Researcher: How does an antibody grip a surface where acidic side chains, which are costly to strip of water, lie among small hydrophobic patches? That is the problem at this site on an AsnC/Lrp ligand binding domain-containing transcription regulator from Rhodobacterales.

The target sequence: MSTCVFIQIRCKPGTTYKVAEEIALREIHSELYSTSGEYDLLMKLYIPGDEDVGKYINDHLLVIENIERSLTTMTFKVF

The starting antibody Fv: VH: QVQLVQSGAEVKKPGASVKVSCKAFGYTFTDHYMHWVRQAPGQGLEWVGWILPQIGITNYAQKFQGRVTMTRDTSISTAYMELSRLRSDDTAVYYCARLSNASFGLDIWGQGTMVTVSS VL: DIQMTQSPSSVSASVGDRVTIACRASESVLRSLNWYQQRPGKAPQLLIYAASNLESGVPSRFSGSGSGTDFTLTINSLQPEDFATYYCQQRYSKPRTFGGGTKLEIK

Folding the sequences together gives this model.
């Protein structure tokens, strides 16, 4: 069983499309959007149920160059 | 019922091209990567590449770069793989397979398309 | 490219046996390893994703374990429908590579 999370990603200036391309090449997202405001990308992804969420994000997402920060929102129930 | 239905078997001569189609049913075609995997007779599975139908971006194994083209027609929920300059060692069953958005495994596979390359 | 080595290449077993199949990656793939079952004449089917998670509808006699470079698929109490070829696949890096397969045959 997988856990659905949403991650807001802040990229170094001018690198948002480069970061989005790398996310797509790694096939780690189920949905990915560019956004306005404090963050540049919003990503929906599923994390395998036996994984440590923080470790998974570090190992699969935060290794990508040009990510300055991220904010993970855990989900509990789908309506 | 989610399924992928591929075009029929093809017999080609060396140097020709083949285009295999893969029609999706029962899910939103544009929401999932579509992978292509081939299997030579009596051999294992070999990844060819993928397309993301929503925007048409592709990623190919280096071995096929320059010879393979993956496209799609979103109006009929169909992915295509074209392989050019065929050689006898391209003889294989070619599968399309959907990437699950939850597990990120290839959870739905087409029935396979046998492509035979012989003179 | 990350090479995936499966062992054994074939195994002969009886209904009711416990069988273990190994898969080794040439470098760490973390837990980004899937297992597929392919029955003769059929397309592969996903069994296990992310090393140890059973795909929906897969019988509980199947289990997967491992991380990094060493992975195992275990089938407890083999059934007649389990005689097939099993492939591991890494999805950590490009290109996605499959193991050479393990053919499970009836004894």
């Amino acid at each position: 069983m997988s856990t659905c999370v949403f991650i807001q990603i802040r990229c170094k200036p001018g690198t948002t499309y480069k970061v989005a391309e790398e996310i797509a090449l790694r096939e780690i997202h189920s949905e990915l959007y560019s956004t306005s405001g404090e963050y540049d990308l919003l990503m929906k992804l599923y994390i395998p149920g036996d994984e440590d969420v923080g470790k998974y994000i570090n190992d699969h997402l935060l290794v990508i160059e040009n990510i300055e920060r991220s904010l993970t929102t855990m989900t509990f129930k789908v309506f | 019922q989610v399924q992928l239905v591929q075009s029929g078997a093809e017999v080609k001569k060396p140097g020709a091209s083949v285009k295999v189609s893969c029609k999706a049913f029962g899910y939103t075609f544009t929401d999932h990567y579509m992978h292509w995997v081939r299997q030579a007779p009596g051999q294992g599975l070999e990844w060819v590449g993928w397309i993301l139908p929503q925007i048409g971006i592709t990623n190919y194994a280096q071995k096929f770069q320059g010879r393979v083209t993956m496209t799609r027609d979103t109006s009929i929920s169909t992915a295509y793989m074209e392989l050019s300059r065929l050689r006898s060692d391209d003889t294989a069953v070619y599968y399309c397979a959907r990437l699950s958005n939850a597990s990120f495994g290839l959870d739905i596979w087409g029935q396979g398309t046998m492509v035979t390359v012989s003179s | 490219d990350i090479q995936m080595t499966q062992s054994p290449s074939s195994v002969s077993a009886s209904v009711g046996d416990r069988v273990t199949i190994a898969c080794r990656a040439s470098e760490s793939v973390l837990r980004s390893l899937n297992w597929y079952q392919q029955r003769p004449g059929k397309a592969p089917q996903l069994l296990i994703y992310a090393a140890s998670n059973l795909e929906s509808g897969v019988p509980s006699r199947f289990s997967g374990s491992g991380s990094g470079t060493d992975f195992t698929l275990t089938i407890n109490s083999l059934q007649p429908e389990d005689f097939a070829t099993y492939y591991c696949q890494q999805r950590y890096s490009k290109p996605r590579t499959f193991g050479g397969g393990t053919k499970l045959e009836i004894k």

Modeller: Every structure and binding effect here is inferred by computation, not measured. Numbering is sequential along each chain. Initially, target Glu27 is surrounded by heavy-chain Tyr33, His35, Trp50 and Leu99 and light-chain Arg91 and Arg96, while light-chain Arg31 pairs with target Asp50 and Glu51. Each variant is compared with the best design so far, the reference.

Researcher: Should histidine in place of heavy-chain Asn59 be avoided?

Modeller: Yes, predicted binding drops. This CDR-H2 asparagine rests against Leu25 on a target helix. The histidine variant has no reliable modelled pose, so the cause is unclear.

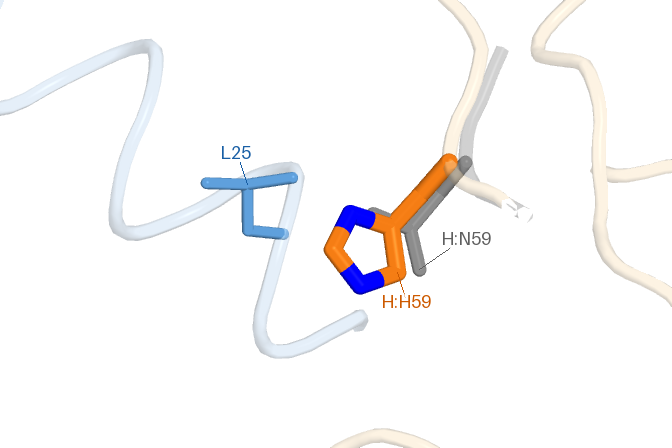
Histidine (orange) in place of heavy-chain Asn59 (gray), with target Leu25 (blue). These views use one predicted model apiece and draw its polar contacts as dashes; a bond that most other predictions lack is treated as absent in the text.

Researcher: How would glycine in place of heavy-chain Asn59 change engagement with the target?

Modeller: It weakens predicted engagement. Glycine has no side chain to offer target Leu25, which may matter, but this pose is also uncertain. Asparagine stays.

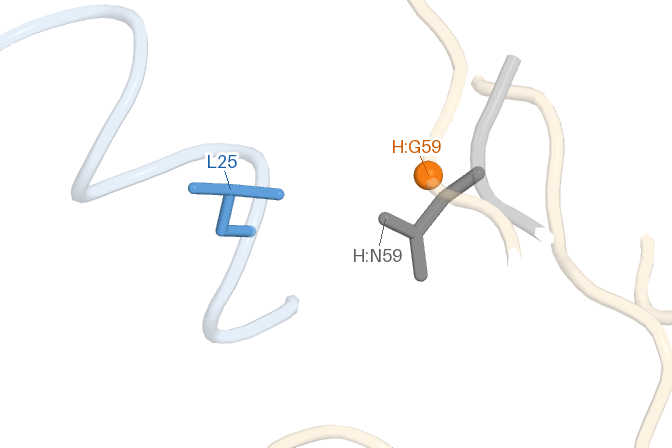
Glycine in place of heavy-chain Asn59, with target Leu25.

Researcher: Would leucine in place of heavy-chain Ile57 be worth keeping?

Modeller: Yes, computed binding improves. In CDR-H2, isoleucine only grazes target Ala24, whereas leucine settles against target Leu25, although heavy-chain Asn59 loses that contact. Branching farther from the backbone may suit the helix surface. This becomes the reference.

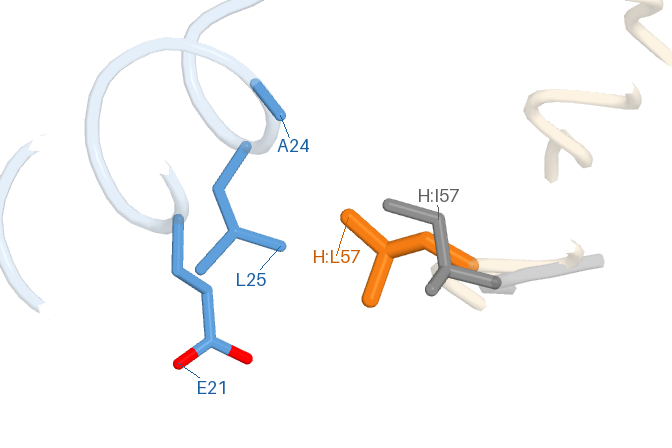
Leucine in place of heavy-chain Ile57, with target Glu21, Ala24 and Leu25.

Researcher: Good or bad for binding: aspartate in place of heavy-chain Trp50, with histidine in place of light-chain Arg31?

Modeller: Very bad, by prediction. In the reference, the CDR-H2 tryptophan covers target Leu25 and Glu27 and hydrogen-bonds to the latter, while the CDR-L1 arginine forms salt bridges with target Asp50 and Glu51. No dependable pose emerges. Adding an acid and removing a positive charge could both hurt on this acidic surface.

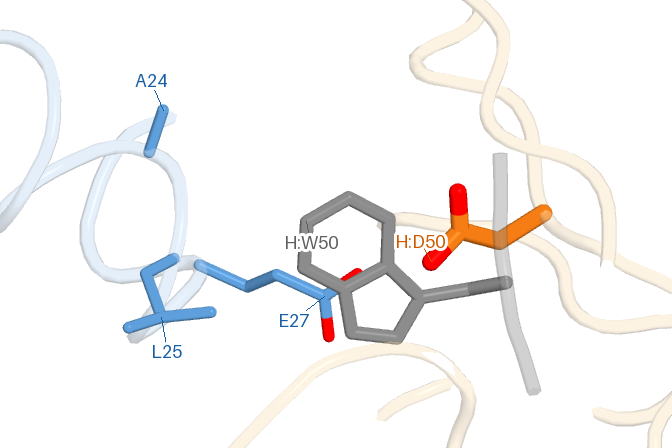
Aspartate in place of heavy-chain Trp50, with target Ala24, Leu25 and Glu27.

Researcher: Should lysine in place of heavy-chain Leu99, with tyrosine in place of light-chain Arg31, be avoided?

Modeller: Yes, predicted binding drops sharply. Leu99, in CDR-H3, lies against target Glu27, but the variant cannot be placed with confidence. Tyrosine cannot reproduce arginine's salt bridges, a plausible cost, though lysine's share is unknown.

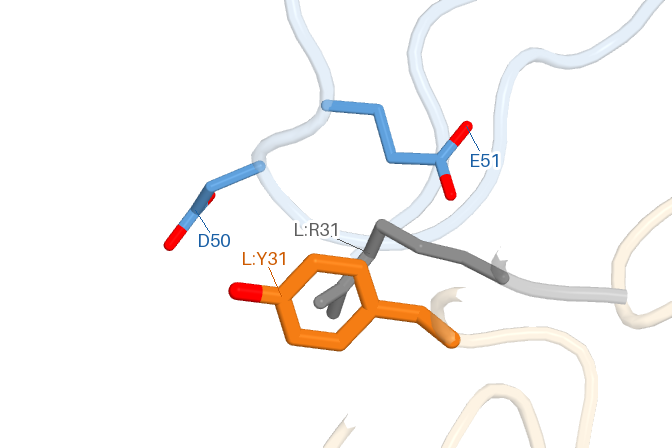
Tyrosine in place of light-chain Arg31, with target Asp50 and Glu51.

Researcher: How would leucine in place of heavy-chain Trp50, with valine in place of light-chain Ala50, change engagement?

Modeller: Modelled engagement weakens. Leucine still touches target Glu27 but lacks tryptophan's hydrogen bond and its contact with target Leu25. Valine, in CDR-L2, meets target Pro48 as alanine does. Elsewhere, light-chain Ser52 loses its bond to target Asp50. Heavy-chain Leu57 reaches target Glu21 and light-chain Arg91 gains a salt bridge to target Glu27, apparently without compensating.

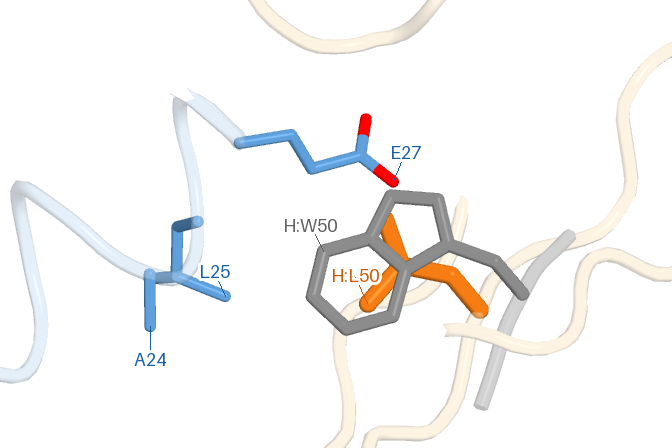
Leucine in place of heavy-chain Trp50, with target Ala24, Leu25 and Glu27.

Researcher: If aspartate in place of light-chain Ser32 were adopted, would it be worth keeping?

Modeller: Yes, binding is expected to improve. The CDR-L1 serine hardly reaches target His60, while aspartate sits against it and forms a hydrogen bond. A carboxylate is a good acceptor for a histidine ring's NH, which probably explains the gain. It joins heavy-chain Leu57 in the reference.

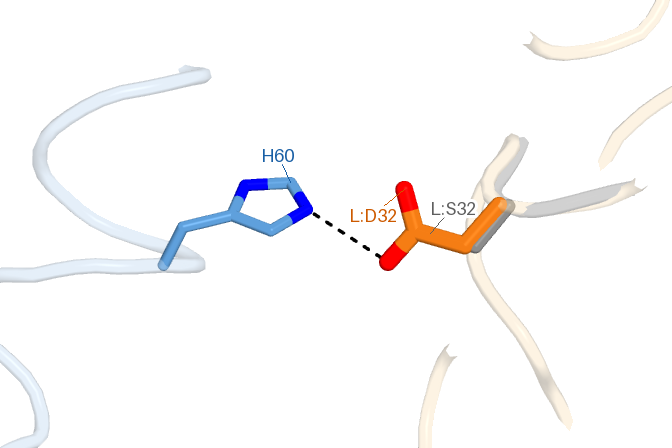
Aspartate in place of light-chain Ser32, with target His60.

Researcher: Good or bad: glutamine in place of heavy-chain Leu57, with proline in place of heavy-chain Leu99?

Modeller: Bad, as modelled. Glutamine only skims target Glu21, Ala24 and Leu25, as does leucine in this reference, and proline gives up most of the contact with target Glu27. Heavy-chain Phe104 now touches that glutamate, but heavy-chain Trp50 loses its hydrogen bond to it, and heavy-chain Tyr33 its packing against target Ala24. Proline may distort CDR-H3, though neither mutation is isolated.

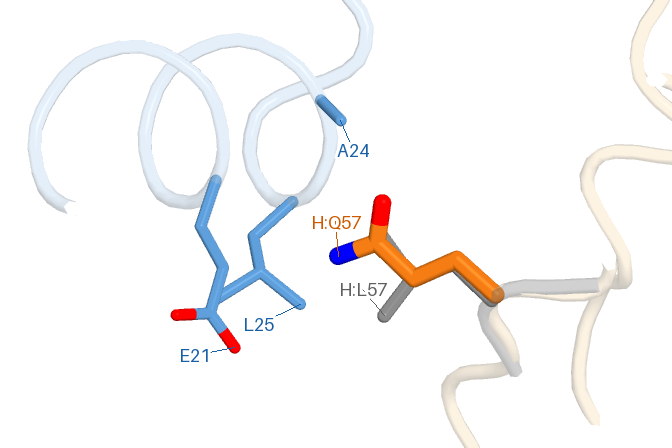
Glutamine in place of heavy-chain Leu57, with target Glu21, Ala24 and Leu25.

Researcher: Should arginine in place of light-chain Asn53 be avoided?

Modeller: Yes, computed binding declines. The CDR-L2 asparagine hydrogen-bonds to target Asp50. Arginine makes a salt bridge there, touches target Met1 and Pro48, and bonds to the Met1 backbone. These richer contacts do not explain the decline.

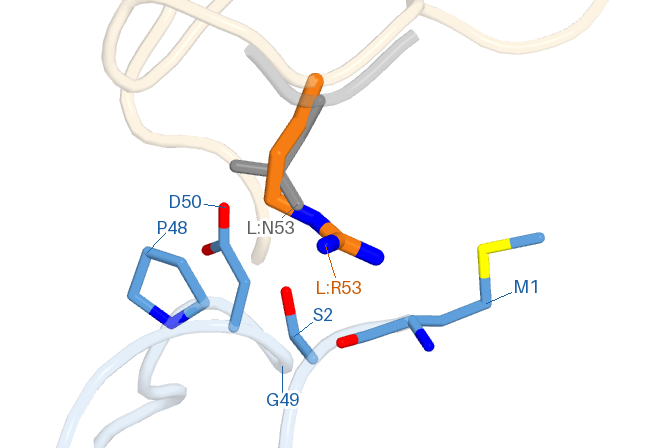
Arginine in place of light-chain Asn53, with target Met1, Pro48 and Asp50.

Researcher: How would tryptophan in place of light-chain Asn53 change engagement?

Modeller: Predicted engagement is about unchanged. Tryptophan keeps the hydrogen bond to target Asp50 and spreads over target Met1, Gly49 and Asp50, but light-chain Ser52 loses its bond to that aspartate. Gains and losses may cancel, and asparagine stays.

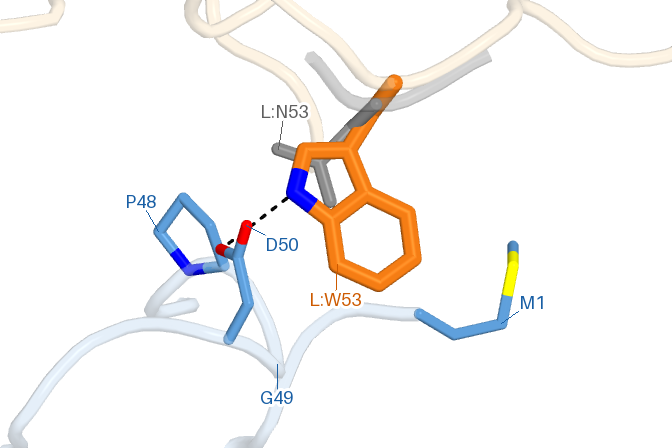
Tryptophan in place of light-chain Asn53, with target Met1, Gly49 and Asp50.

Researcher: Would tyrosine in place of light-chain Asp32 be worth keeping?

Modeller: No, predicted binding falls steeply. The aspartate that bonds to target His60 is gone, and no trustworthy pose remains. Since small serine is tolerated here, the ring may be too bulky.

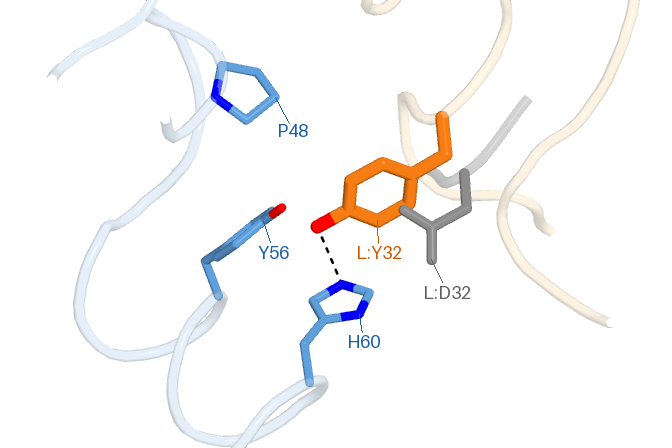
Tyrosine in place of light-chain Asp32, with target Pro48, Tyr56 and His60.

Researcher: Good or bad: aspartate in place of light-chain Tyr49?

Modeller: Bad, by prediction. This framework tyrosine only brushes target Met1 and Ser2. Aspartate makes no lasting contact, and light-chain Asn53 loses its bond to target Asp50. The ring may support the neighbouring loop.

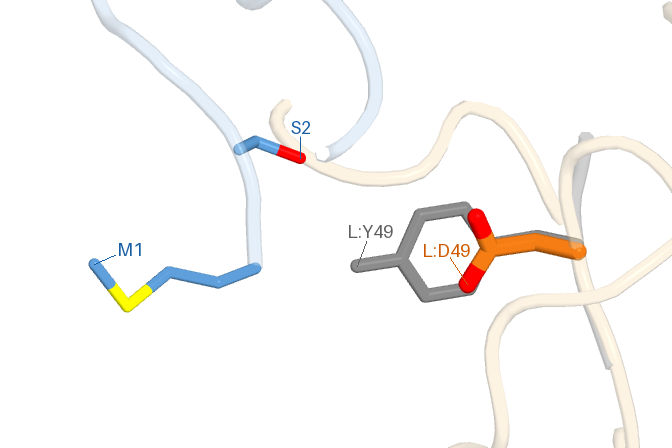
Aspartate in place of light-chain Tyr49, with target Met1 and Ser2.

Researcher: Should phenylalanine in place of heavy-chain Asn101, with glutamate in place of light-chain Arg91, be avoided?

Modeller: Yes, modelled binding is far weaker. In CDR-H3, phenylalanine keeps asparagine's contact with target Ser30 and adds target Tyr46, while heavy-chain Phe104 leaves target His29. In CDR-L3, arginine's hydrogen bond to the target Glu27 backbone disappears, and glutamate finds no stable partner. Charge repulsion is plausible, but the mutations' effects cannot be separated.

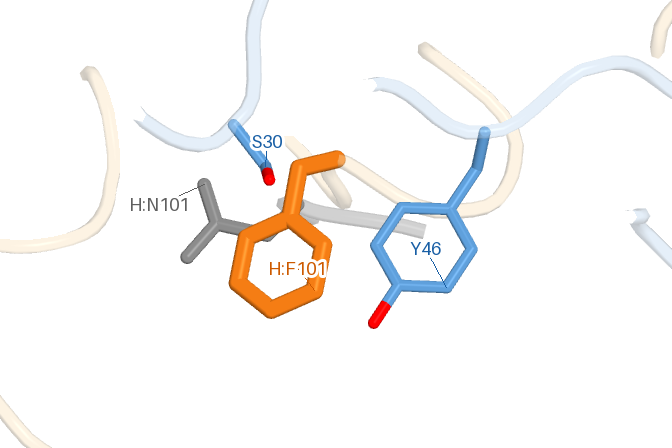
Phenylalanine in place of heavy-chain Asn101, with target Ser30 and Tyr46.

Researcher: How would arginine in place of heavy-chain Leu99, with glutamate in place of heavy-chain Ala102, change engagement?

Modeller: They greatly strengthen predicted engagement. Where leucine leans on target Glu27, arginine hydrogen-bonds to the backbone of target Glu27 and His29. Glutamate retains alanine's contact with target Tyr46 but loses its backbone bond to target Ser2. Heavy-chain Asn101 gains a backbone bond to target Ser30, and heavy-chain Phe104 trades target Ile28 for Leu45 and Tyr46. CDR-H3 seems to fit better as a whole. The credit belongs to the pair, and both enter the reference.

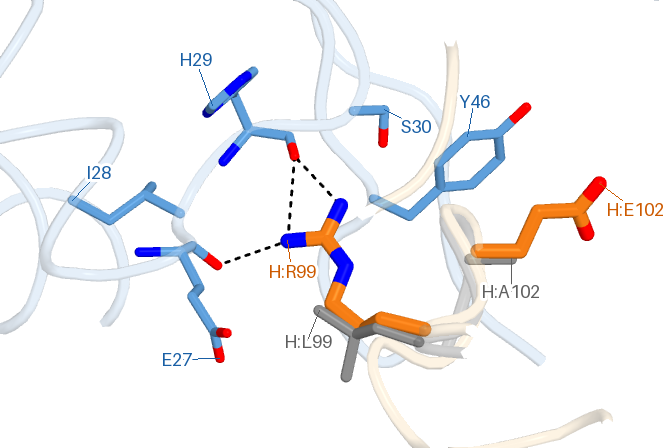
Arginine and glutamate in place of heavy-chain Leu99 and Ala102, with target Glu27, Ile28, His29, Ser30 and Tyr46.

Researcher: Would histidine in place of heavy-chain Trp50 be worth keeping?

Modeller: No, expected binding declines. Histidine preserves the packing and hydrogen bond with target Glu27 but misses target Ala24 and Leu25. Heavy-chain Asn59 picks up that leucine and heavy-chain Arg99 gains a salt bridge to target Glu27, yet tryptophan's broad cover of the helix appears to matter more.

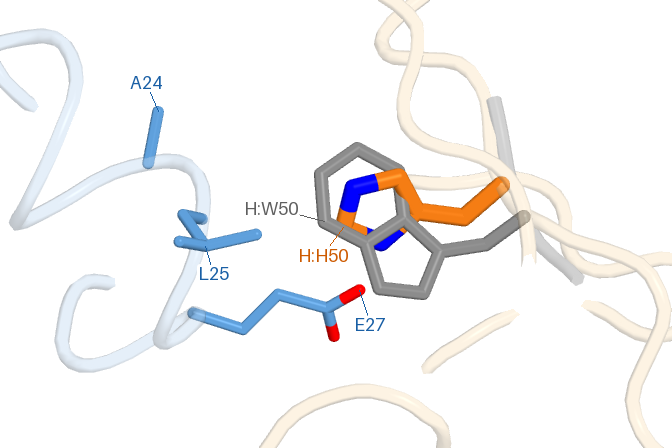
Histidine in place of heavy-chain Trp50, with target Ala24, Leu25 and Glu27.

Researcher: Good or bad: histidine in place of heavy-chain Phe104?

Modeller: Neither, as predicted binding barely changes. This CDR-H3 position exchanges packing against target His29, Leu45 and Tyr46 for a hydrogen bond to the Tyr46 backbone. Among other shifts, heavy-chain Glu102 gains a backbone bond to target Ser2 while heavy-chain Asn101 loses its own to target Ser30. The trades seem to balance, and phenylalanine stays.

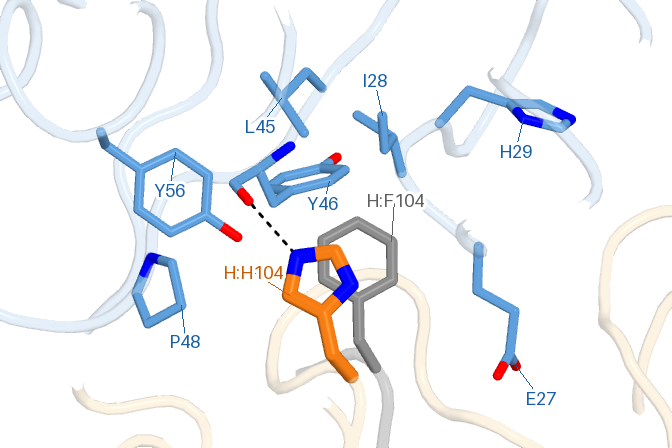
Histidine in place of heavy-chain Phe104, with target His29, Leu45 and Tyr46.

Researcher: Which design is best overall?

Modeller: The one with heavy-chain Leu57, Arg99 and Glu102 and light-chain Asp32. It is predicted to bind far better than the start, with a confidently modelled interface.

Its sequence: VH: QVQLVQSGAEVKKPGASVKVSCKAFGYTFTDHYMHWVRQAPGQGLEWVGWILPQIGLTNYAQKFQGRVTMTRDTSISTAYMELSRLRSDDTAVYYCARRSNESFGLDIWGQGTMVTVSS VL: DIQMTQSPSSVSASVGDRVTIACRASESVLRDLNWYQQRPGKAPQLLIYAASNLESGVPSRFSGSGSGTDFTLTINSLQPEDFATYYCQQRYSKPRTFGGGTKLEIK

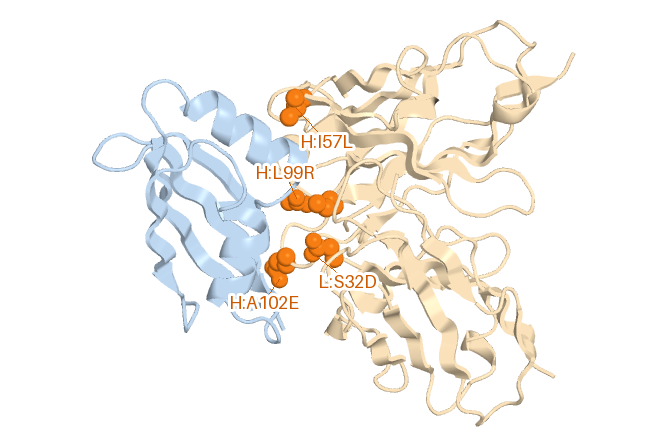
The final complex, with the target pale blue, the binder pale orange and side chains that differ from the start as orange spheres.

Researcher: What does this target want from a binder?

Modeller: The predictions favor hydrogen-bond donors and positive charge around the target's Glu27 loop: heavy-chain His35 and Trp50, light-chain Arg91 and Arg96, and heavy-chain Arg99 accompanied by Glu102. Against target Ala24 and Leu25, they favor broad packing from heavy-chain Tyr33, Trp50 and Leu57, with Asn59 retained. On the light chain, they favor Arg31 facing target Asp50 and Glu51, and a compact acceptor, Asp32, facing target His60. Heavy-chain Tyr33 and His35 and light-chain Arg96 are supported by contacts alone.

They disfavor shrinking heavy-chain Trp50 and, on the light chain, tyrosine at 32, aspartate at 49 or arginine at 53. Replacing light-chain Arg31 or Arg91, or putting lysine or proline at heavy-chain 99, also looks risky, though only from paired mutations. Heavy-chain 104 tolerates histidine and light-chain 53 tryptophan, but extra contacts alone do not ensure better predicted binding.